The binder covers a face of its target built mostly from helices, where a few greasy side chains are ringed by many lysines and an occasional acid. The target is an ERCC4 domain-containing protein from Archaea, and the sequence shown may be only one domain of it. Every structure and outcome described here was computed by a model, and none has been tested in the laboratory.

Target: MKTTILIQEKTFEATRKSMKDNQNKTIIFSSDDDELNRKVLEKEIIQILLLNQTNRKDYSKQRNSGFNQVMAKIVKKNKINLGINLDEIISSKPKQKAEILARIKQNIKLCNKNNLPIVFVGKIQKEIYDLKALGLVLGISTKISSTMKYLNL

Starting design: TMKEFIMELLEAVEKGGGMGDSFSRIFEIFSKNLDEADDDDEIEFLLAILVNMILNTSSNSKGGSSKKQRKRLRSYAREFNEFERLWEKKKKK

This is the structural model for those sequences.
């Protein structure tokens, strides 16, 4: 398996440079800037888009999870996996955890609708079968769950 | 209030860690609160309880949960999925 790298640059130019330096690796891109996320999806080659759900401001009637149907089509076309940050689920305080999980479930519904592969990403050691149980609770479809992986950083 | 109770239960599960000795009691409480839940926030807190139970079971076993524990977790996950399905129908009227 190729070496995996997490790229967390804050500008598009820094992101491009980092991706060029790591082009033979499995690239996980993560950013708290949704405009940067969209631009990277449209213009760069990545394998995993990791969307963090901590510290988001929700809309009045729906969760702000950083993902939508337009992005889902791009992800599907480019064969990108949607990444779920396991570490933020584990480390969050109870109130934050409920909000994080709600945003994750919203994105899982989009993945189910568009048949998008999902991976968990994290530093904490977990067995894949336990994460498949977690995915079941979060509503990951059986089809997507069958190919689900854990990228332990 | 019901939210306050659910938050206290979630915090207790997070601190206690283990599923084995409190599992059936927490599931009974979980099932009762699902029946009384009347908004999405309460369902979200109940989801967080189940997620913590799953994640804490993984932490208690070196190399992950046992086969028996995984069977129990899958059973709870199926029950929650069925509840959520019914909740979504109720919400859409």
């Amino acid at each position: 398996m190729k070496t995996t790298i997490l790229i967390q640059e804050k500008t598009f130019e820094a992101t491009r440079k980092s991706m060029k330096d790591n082009q033979n690796k499995t690239i996980i891109f993560s950013s708290d800037d949704d405009e940067l996320n969209r631009k990277v999806l449209e213009k760069e080659i990545i394998q995993i888009l990791l969307l963090n759900q901590t510290n988001r401001k929700d809309y009045s009637k729906q969760r702000n999870s950083g993902f939508n149907q337009v992005m889902a089509k791009i992800v599907k076309k480019n064969k990108i996996n949607l990444g779920i940050n396991l570490d933020e689920i584990i480390s969050s305080k109870p109130k934050q955890k409920a909000e994080i999980l709600a945003r994750i479930k919203q994105n899982i519904k989009l993945c189910n609708k568009n048949n998008l592969p999902i991976v968990f990403v994290g530093k904490i050691q977990k067995e894949i079968y336990d994460l498949k149980a977690l995915g079941l609770v979060l509503g990951i479809s059986t089809k997507i769950s069958s190919t689900m992986k854990y990228l332990n950083l | 209030t019901m939210k306050e109770f659910i938050m206290e239960l979630l915090e207790a599960v997070e601190k206690g860690g283990g599923m084995g000795d409190s599992f059936s009691r927490i599931f009974e409480i979980f099932s009762k609160n699902l029946d009384e839940a009347d908004d999405d926030d309460e369902i979200e807190f109940l989801l967080a309880i189940l997620v913590n139970m799953i994640l804490n079971t993984s932490s208690n076993s070196k190399g992950g949960s046992s086969k028996k524990q995984r069977k129990r977790l899958r059973s709870y996950a199926r029950e929650f999925n069925e509840f959520e399905r019914l909740w979504e129908k109720k919400k859409k009227k």

In the starting design, three binder helices were modelled against this face. On helix 1, M7 and L10 packed on the target's P94, while E14 formed a salt bridge with its K97. Helix 3 ran along the greasy centre: L47, V51 and I54 met target residues such as L101, L134 and V137, E44 paired with R63, and S58 hydrogen-bonded to D130. On helix 4, R70 lay on Y129, A77 on L136 and V137, and E84 paired with K105. Each mutant below was built on the best design so far and compared with it.

The first mutant carried M7Q/R70K, and it was predicted to bind far worse, so the starting design stayed the best. M7 on helix 1 had packed on the target's P94, and R70 on helix 4 on Y129. With both changed, the model no longer placed the binder with confidence. Q is polar where M is greasy, which may have suited P94 less, but the two substitutions cannot be separated.

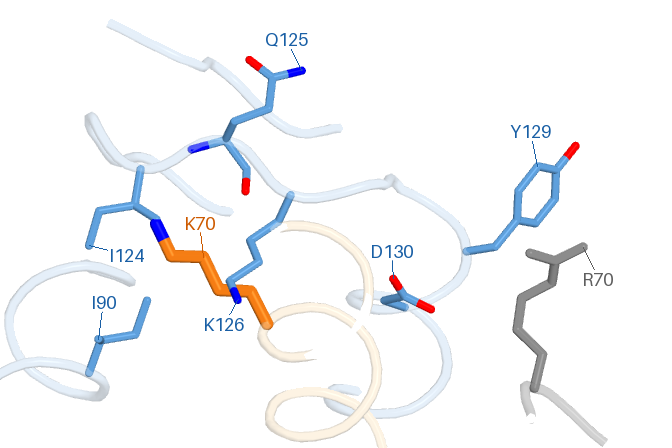
R70K, laid onto the earlier design's pose, with the old side chain gray, the new one orange and target residues including Y129 and D130 blue. The close-ups each come from a single predicted structure, whose polar contacts are dashed; the discussion ignores those that don't recur across predictions.

Next came L10F/L55Y/R70N, for which predicted affinity fell sharply; the starting design was kept. L10 had packed on P94, L55 on helix 3 had made a backbone hydrogen bond to the target's K126, and R70 had again lain on Y129. None of these contacts could be traced in the mutant, whose position on the target was uncertain. F and Y are both bulkier than L, so crowding is one possible reason, though the loss of R70 may have mattered as much.

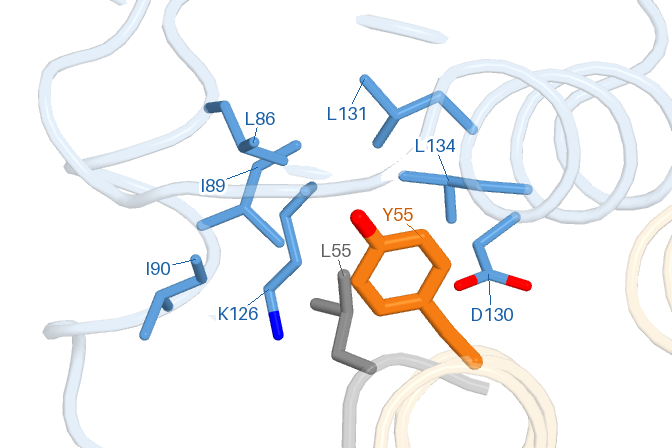
L55Y, laid onto the earlier design's pose, with target residues including L86, K126 and L134.

The mutant I54L/G63I was predicted to impair binding severely, and it was not carried forward. I54 sat on helix 3 against the target's A133, L134 and V137; G63, in a loop, only grazed E127. The model gave no dependable placement afterwards. L is as greasy as I and the same size, so a simple loss of greasy character does not explain the result. A bulky side chain in place of G63 may have disturbed the loop, but the pair was never split.

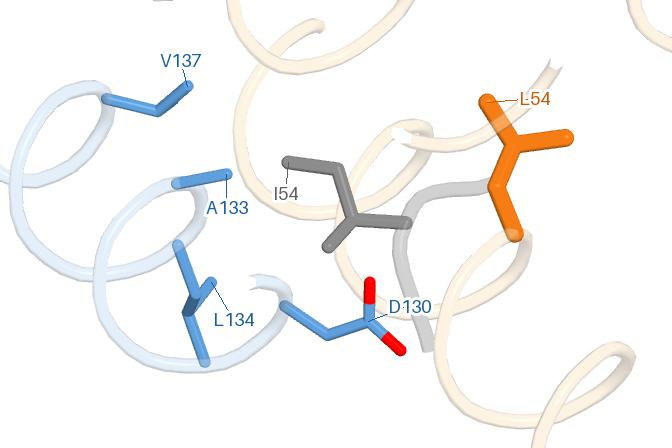
I54L beside the target's D130, A133, L134 and V137.

L47A was a single substitution on helix 3, and it was predicted to improve binding by a large margin, becoming the best design so far. L47 had packed on the target's L101, K105, V137 and L138, whereas A47 made only light contact with the first three. Elsewhere, E11 now packed on P94 and V51 on V137. I54 gained D130 but lost V137, S65 lost a hydrogen bond to D130, and A77 lost V137. The smaller side chain may have let its neighbours settle better, an inference that would explain why less contact at this position came with a better prediction.

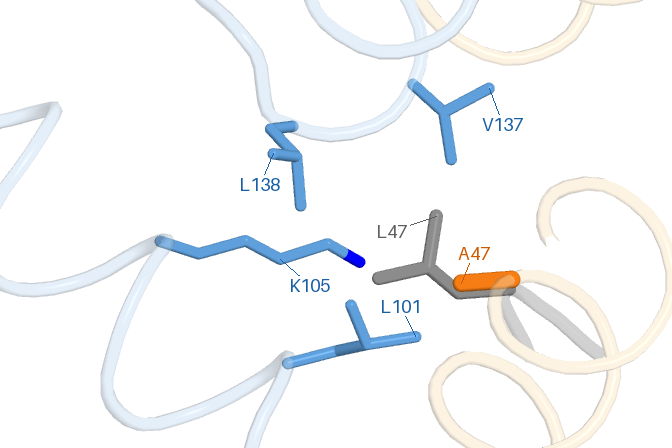
L47A beside the target's L101, K105, V137 and L138.

With A47 in place, L55E/A77H was tried, and the mutant was predicted to bind far worse; the L47A design remained the best. L55 packed on the target's L86 as well as making its backbone hydrogen bond to K126, and A77 on helix 4 packed on A133 and L136. No reliable pose came back. E brings a negative charge to a spot beside greasy L86, a likely burden, while H is much larger than A. Either substitution, or both, could be responsible.

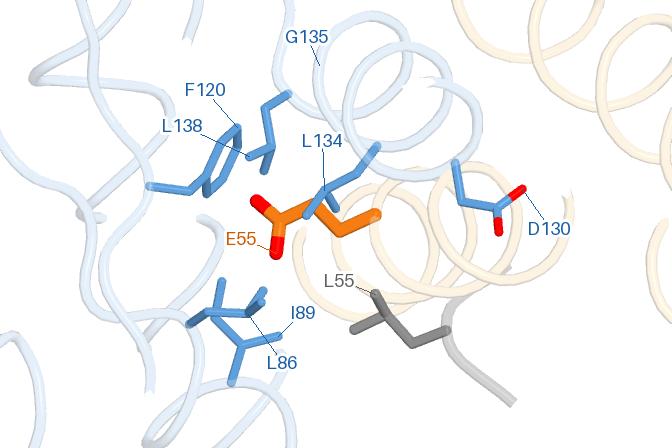
L55E, laid onto the earlier design's pose, with target residues including L86, D130 and L134.

The mutant E11R/R70Y/A77S also saw its predicted affinity decrease greatly, and it was dropped. In the best design so far, E11 packed on P94, R70 formed a salt bridge with the target's D130, and A77 packed on A133 and L136. The model lost its confident placement of the binder. Y cannot supply the positive charge that R70 offered D130, which may be part of the reason, but three substitutions arrived together and none can be singled out.

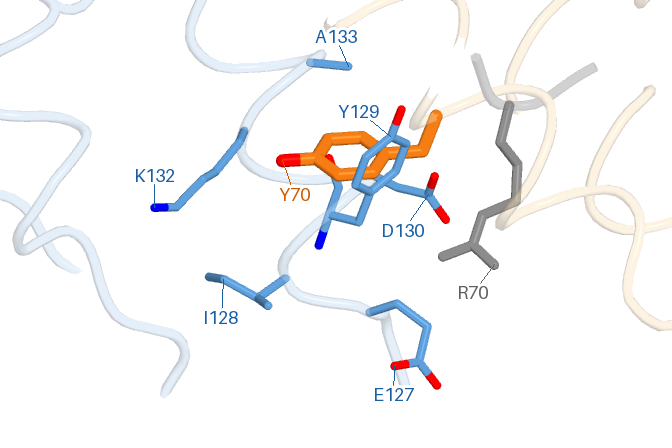
R70Y, laid onto the earlier design's pose, with target residues including Y129, D130 and A133.

S58D, tried alone on helix 3, left predicted affinity about the same, so the best design so far was not replaced. S58 had hydrogen-bonded to the target's D130 and packed on it. D58 instead packed on K126 and formed a salt bridge with it, while its negative charge lay close to that of D130. The attraction to K126 and the repulsion from D130 may roughly have cancelled.

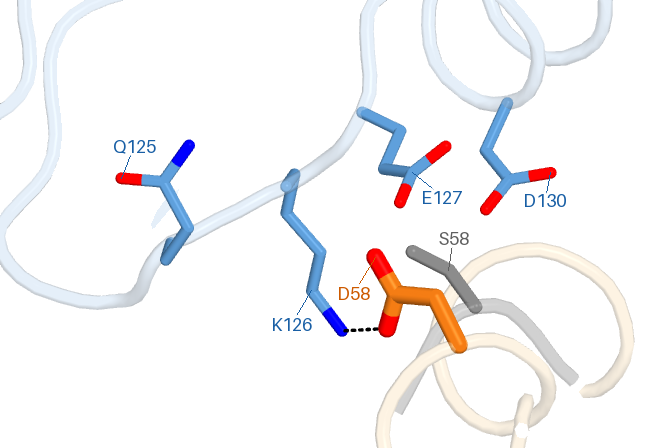
S58D beside the target's Q125, K126, E127 and D130.

The helix 3 pair V51T/N52S was predicted to bind better, a plain gain, and both substitutions were carried forward. T51 kept the packing on the target's L101 and L134 that V51 had made, but lost V137. N52 had hydrogen-bonded to K97 and packed on it, while S52 merely brushed it. In exchange, E14 now packed on K97, S59 hydrogen-bonded to K126, and R74 hydrogen-bonded to the backbone of Y129. The smaller S52 may have left K97 freer to meet E14, though the pair was not tested apart.

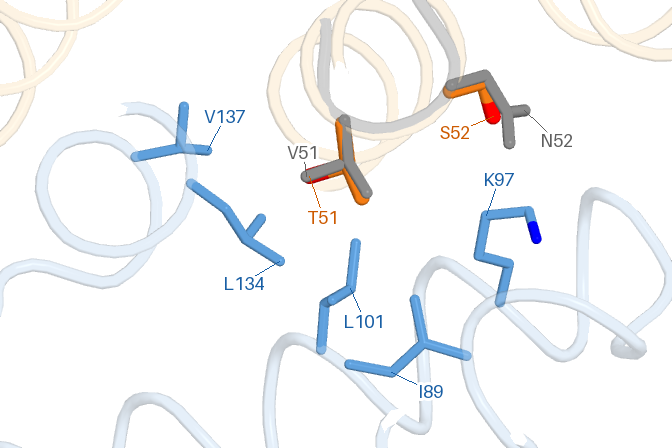
V51T and N52S beside the target's I89, K97, L101, L134 and V137.

S52Y/S58G/N81L followed, and this mutant was predicted to impair binding by a wide margin; the best design so far was unchanged. S52 had made little contact with K97. S58 held its hydrogen bond to D130, and N81 on helix 4 hydrogen-bonded to the backbone of the target's L136 and packed on it. The mutant had no trustworthy pose. Neither G nor L has a side chain that can hydrogen-bond, so two polar contacts were probably lost, but the much larger Y52 may also have contributed.

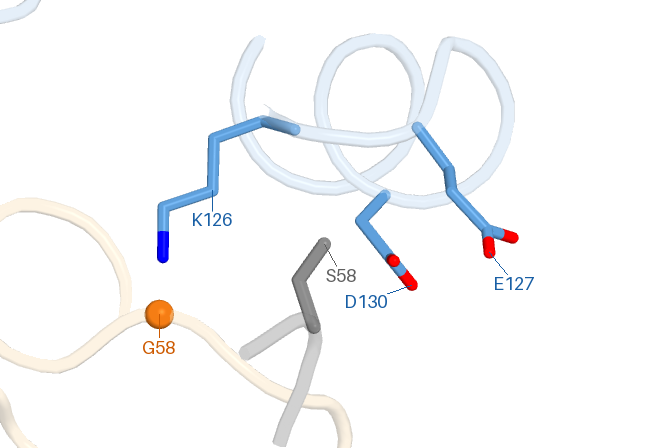
S58G, laid onto the earlier design's pose, with the target's K126, E127 and D130.

For F27N/K71R, predicted affinity dropped steeply, and the mutant was set aside. F27, on helix 2, had no steady contact with the target, and K71 on helix 4 came only lightly against Y129. The contacts therefore do not explain why the model lost the pose. F27 may help hold the binder's own fold together, where polar N would be a poor replacement, but that is a guess, and K71R came with it.

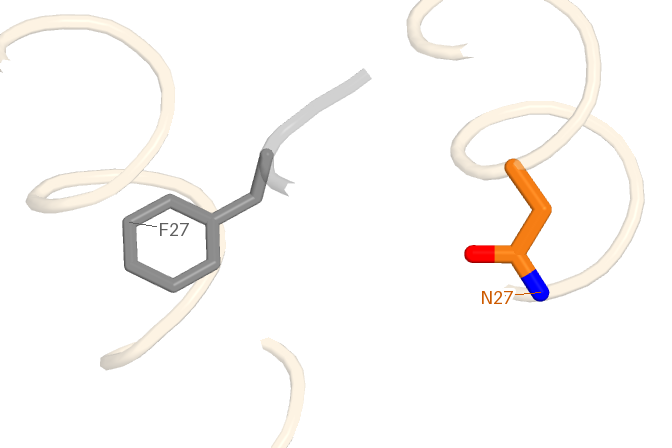
F27N, laid onto the earlier design's pose, with no target residue close enough to be drawn.

The mutant M19I/D41E/F45L was predicted to improve binding plainly, and it became the best design so far. M19, in a loop, touched nothing on the target before or after. D41 on helix 3 had no steady contact, while E41, one carbon longer, just reached K95. F45 had packed on the target's A98, and the smaller L45 only skimmed it. These changes are too slight to account for the gain, and the three substitutions share the credit unresolved.

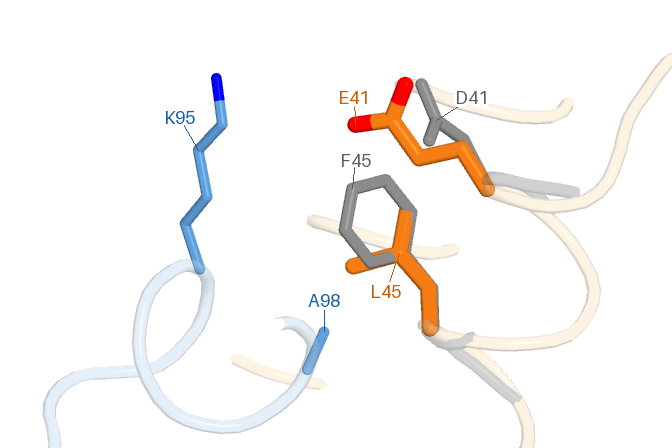
F45L and D41E beside the target's K95 and A98.

L10G, a single substitution on helix 1, was predicted to bind worse, and it was rejected. L10 had packed on the target's P94; G10 hardly met it, and E14 lost its packing on K97. G has no side chain to cover P94, which probably accounts for at least part of the drop.

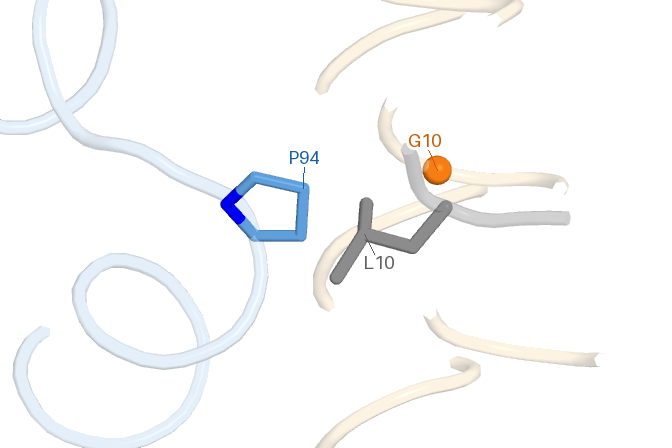
L10G beside the target's P94.

E14R/E44L/A47D was predicted to bind far worse, and the best design so far stood. E14 had packed on P94 and K97 and paired with K97; R14 only skirted S92 and K93. E44 had formed a salt bridge with R63, which L44 could not, though L44 still packed on A102. D47 gained packing and a salt bridge with K105. I54 also gained L134, but R74 lost its packing on Y129, A77 lost A133, and E88 lost a salt bridge with K109. Swapping two acids for a positive and a neutral residue on a lysine-rich face is a likely cause, though the share of each substitution is unknown.

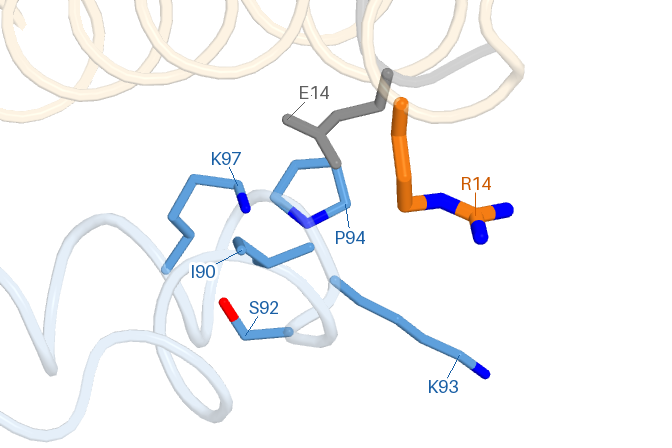
E14R beside the target's I90, S92, K93, P94 and K97.

T57V, on helix 3, left predicted affinity essentially unchanged, and it was not adopted. Neither T57 nor V57 had a steady contact with the target, and no other contact shifted. That fits the flat result.

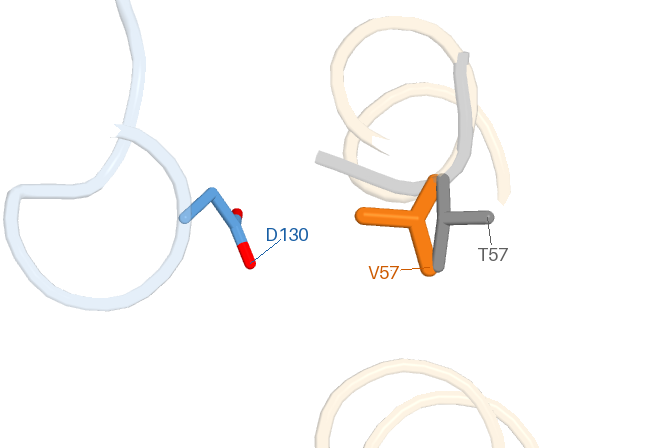
T57V with the target's D130, the nearest residue drawn.

F23I, on helix 2, was predicted to impair binding, a plain loss, and it was not kept. Neither side chain reached the target, yet E14 on helix 1 lost its packing on K97. The smaller I may have supported the binder's own fold less well, but the contacts show only that one distant effect.

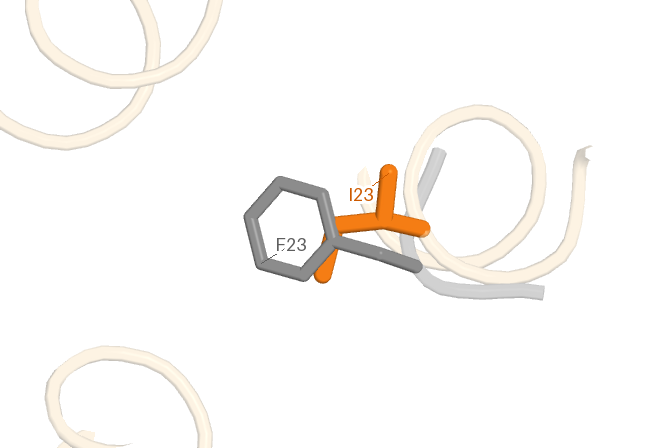
F23I, with no target residue close enough to be drawn.

The overall best was therefore the M19I/D41E/F45L mutant, which also carried L47A and V51T/N52S. It was predicted to bind far better than the starting design.

Final design: TMKEFIMELLEAVEKGGGIGDSFSRIFEIFSKNLDEADDDEEIELLAAILTSMILNTSSNSKGGSSKKQRKRLRSYAREFNEFERLWEKKKKK

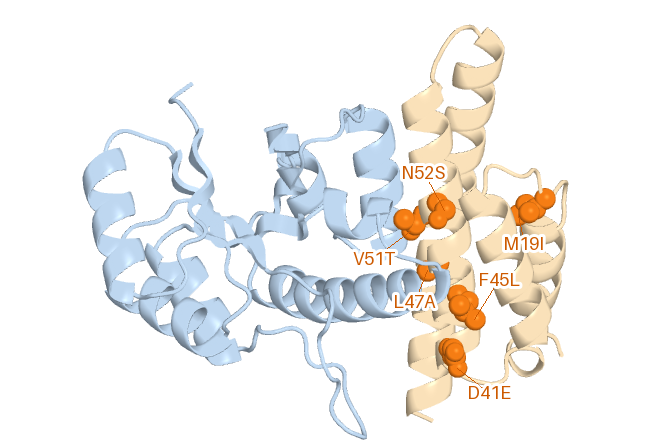
The whole final complex, with the target pale blue, the binder pale orange and the side chains that differ from the start shown as orange spheres.

What the predictions favor is a binder that matches this face region by region. On helix 1, position 10 needs a greasy side chain of moderate size for P94: G alone cost affinity, and F failed in company. An acid at 14 suits K97, and one at 44 suits R63, though both were replaced only together. On helix 3, position 47 favors small A over L, the clearest single lesson, while T51 and S52 served well as a pair. I54 and L55 cover greasy ground, and their replacements failed only alongside other changes. At 58, S and D were predicted to be about equal. On helix 4, R70 faces D130, and K, N and Y all failed there, always in company; small A77 and hydrogen-bonding N81 carry the same caveat. E84 and E88 pair with K105 and K109 but were never varied.

The things to avoid are bulk at 47, a bare G at 10 and, more tentatively, positive charge facing the lysines. F23 deserves care even though it never touches the target. More contact at one position did not always mean a better prediction.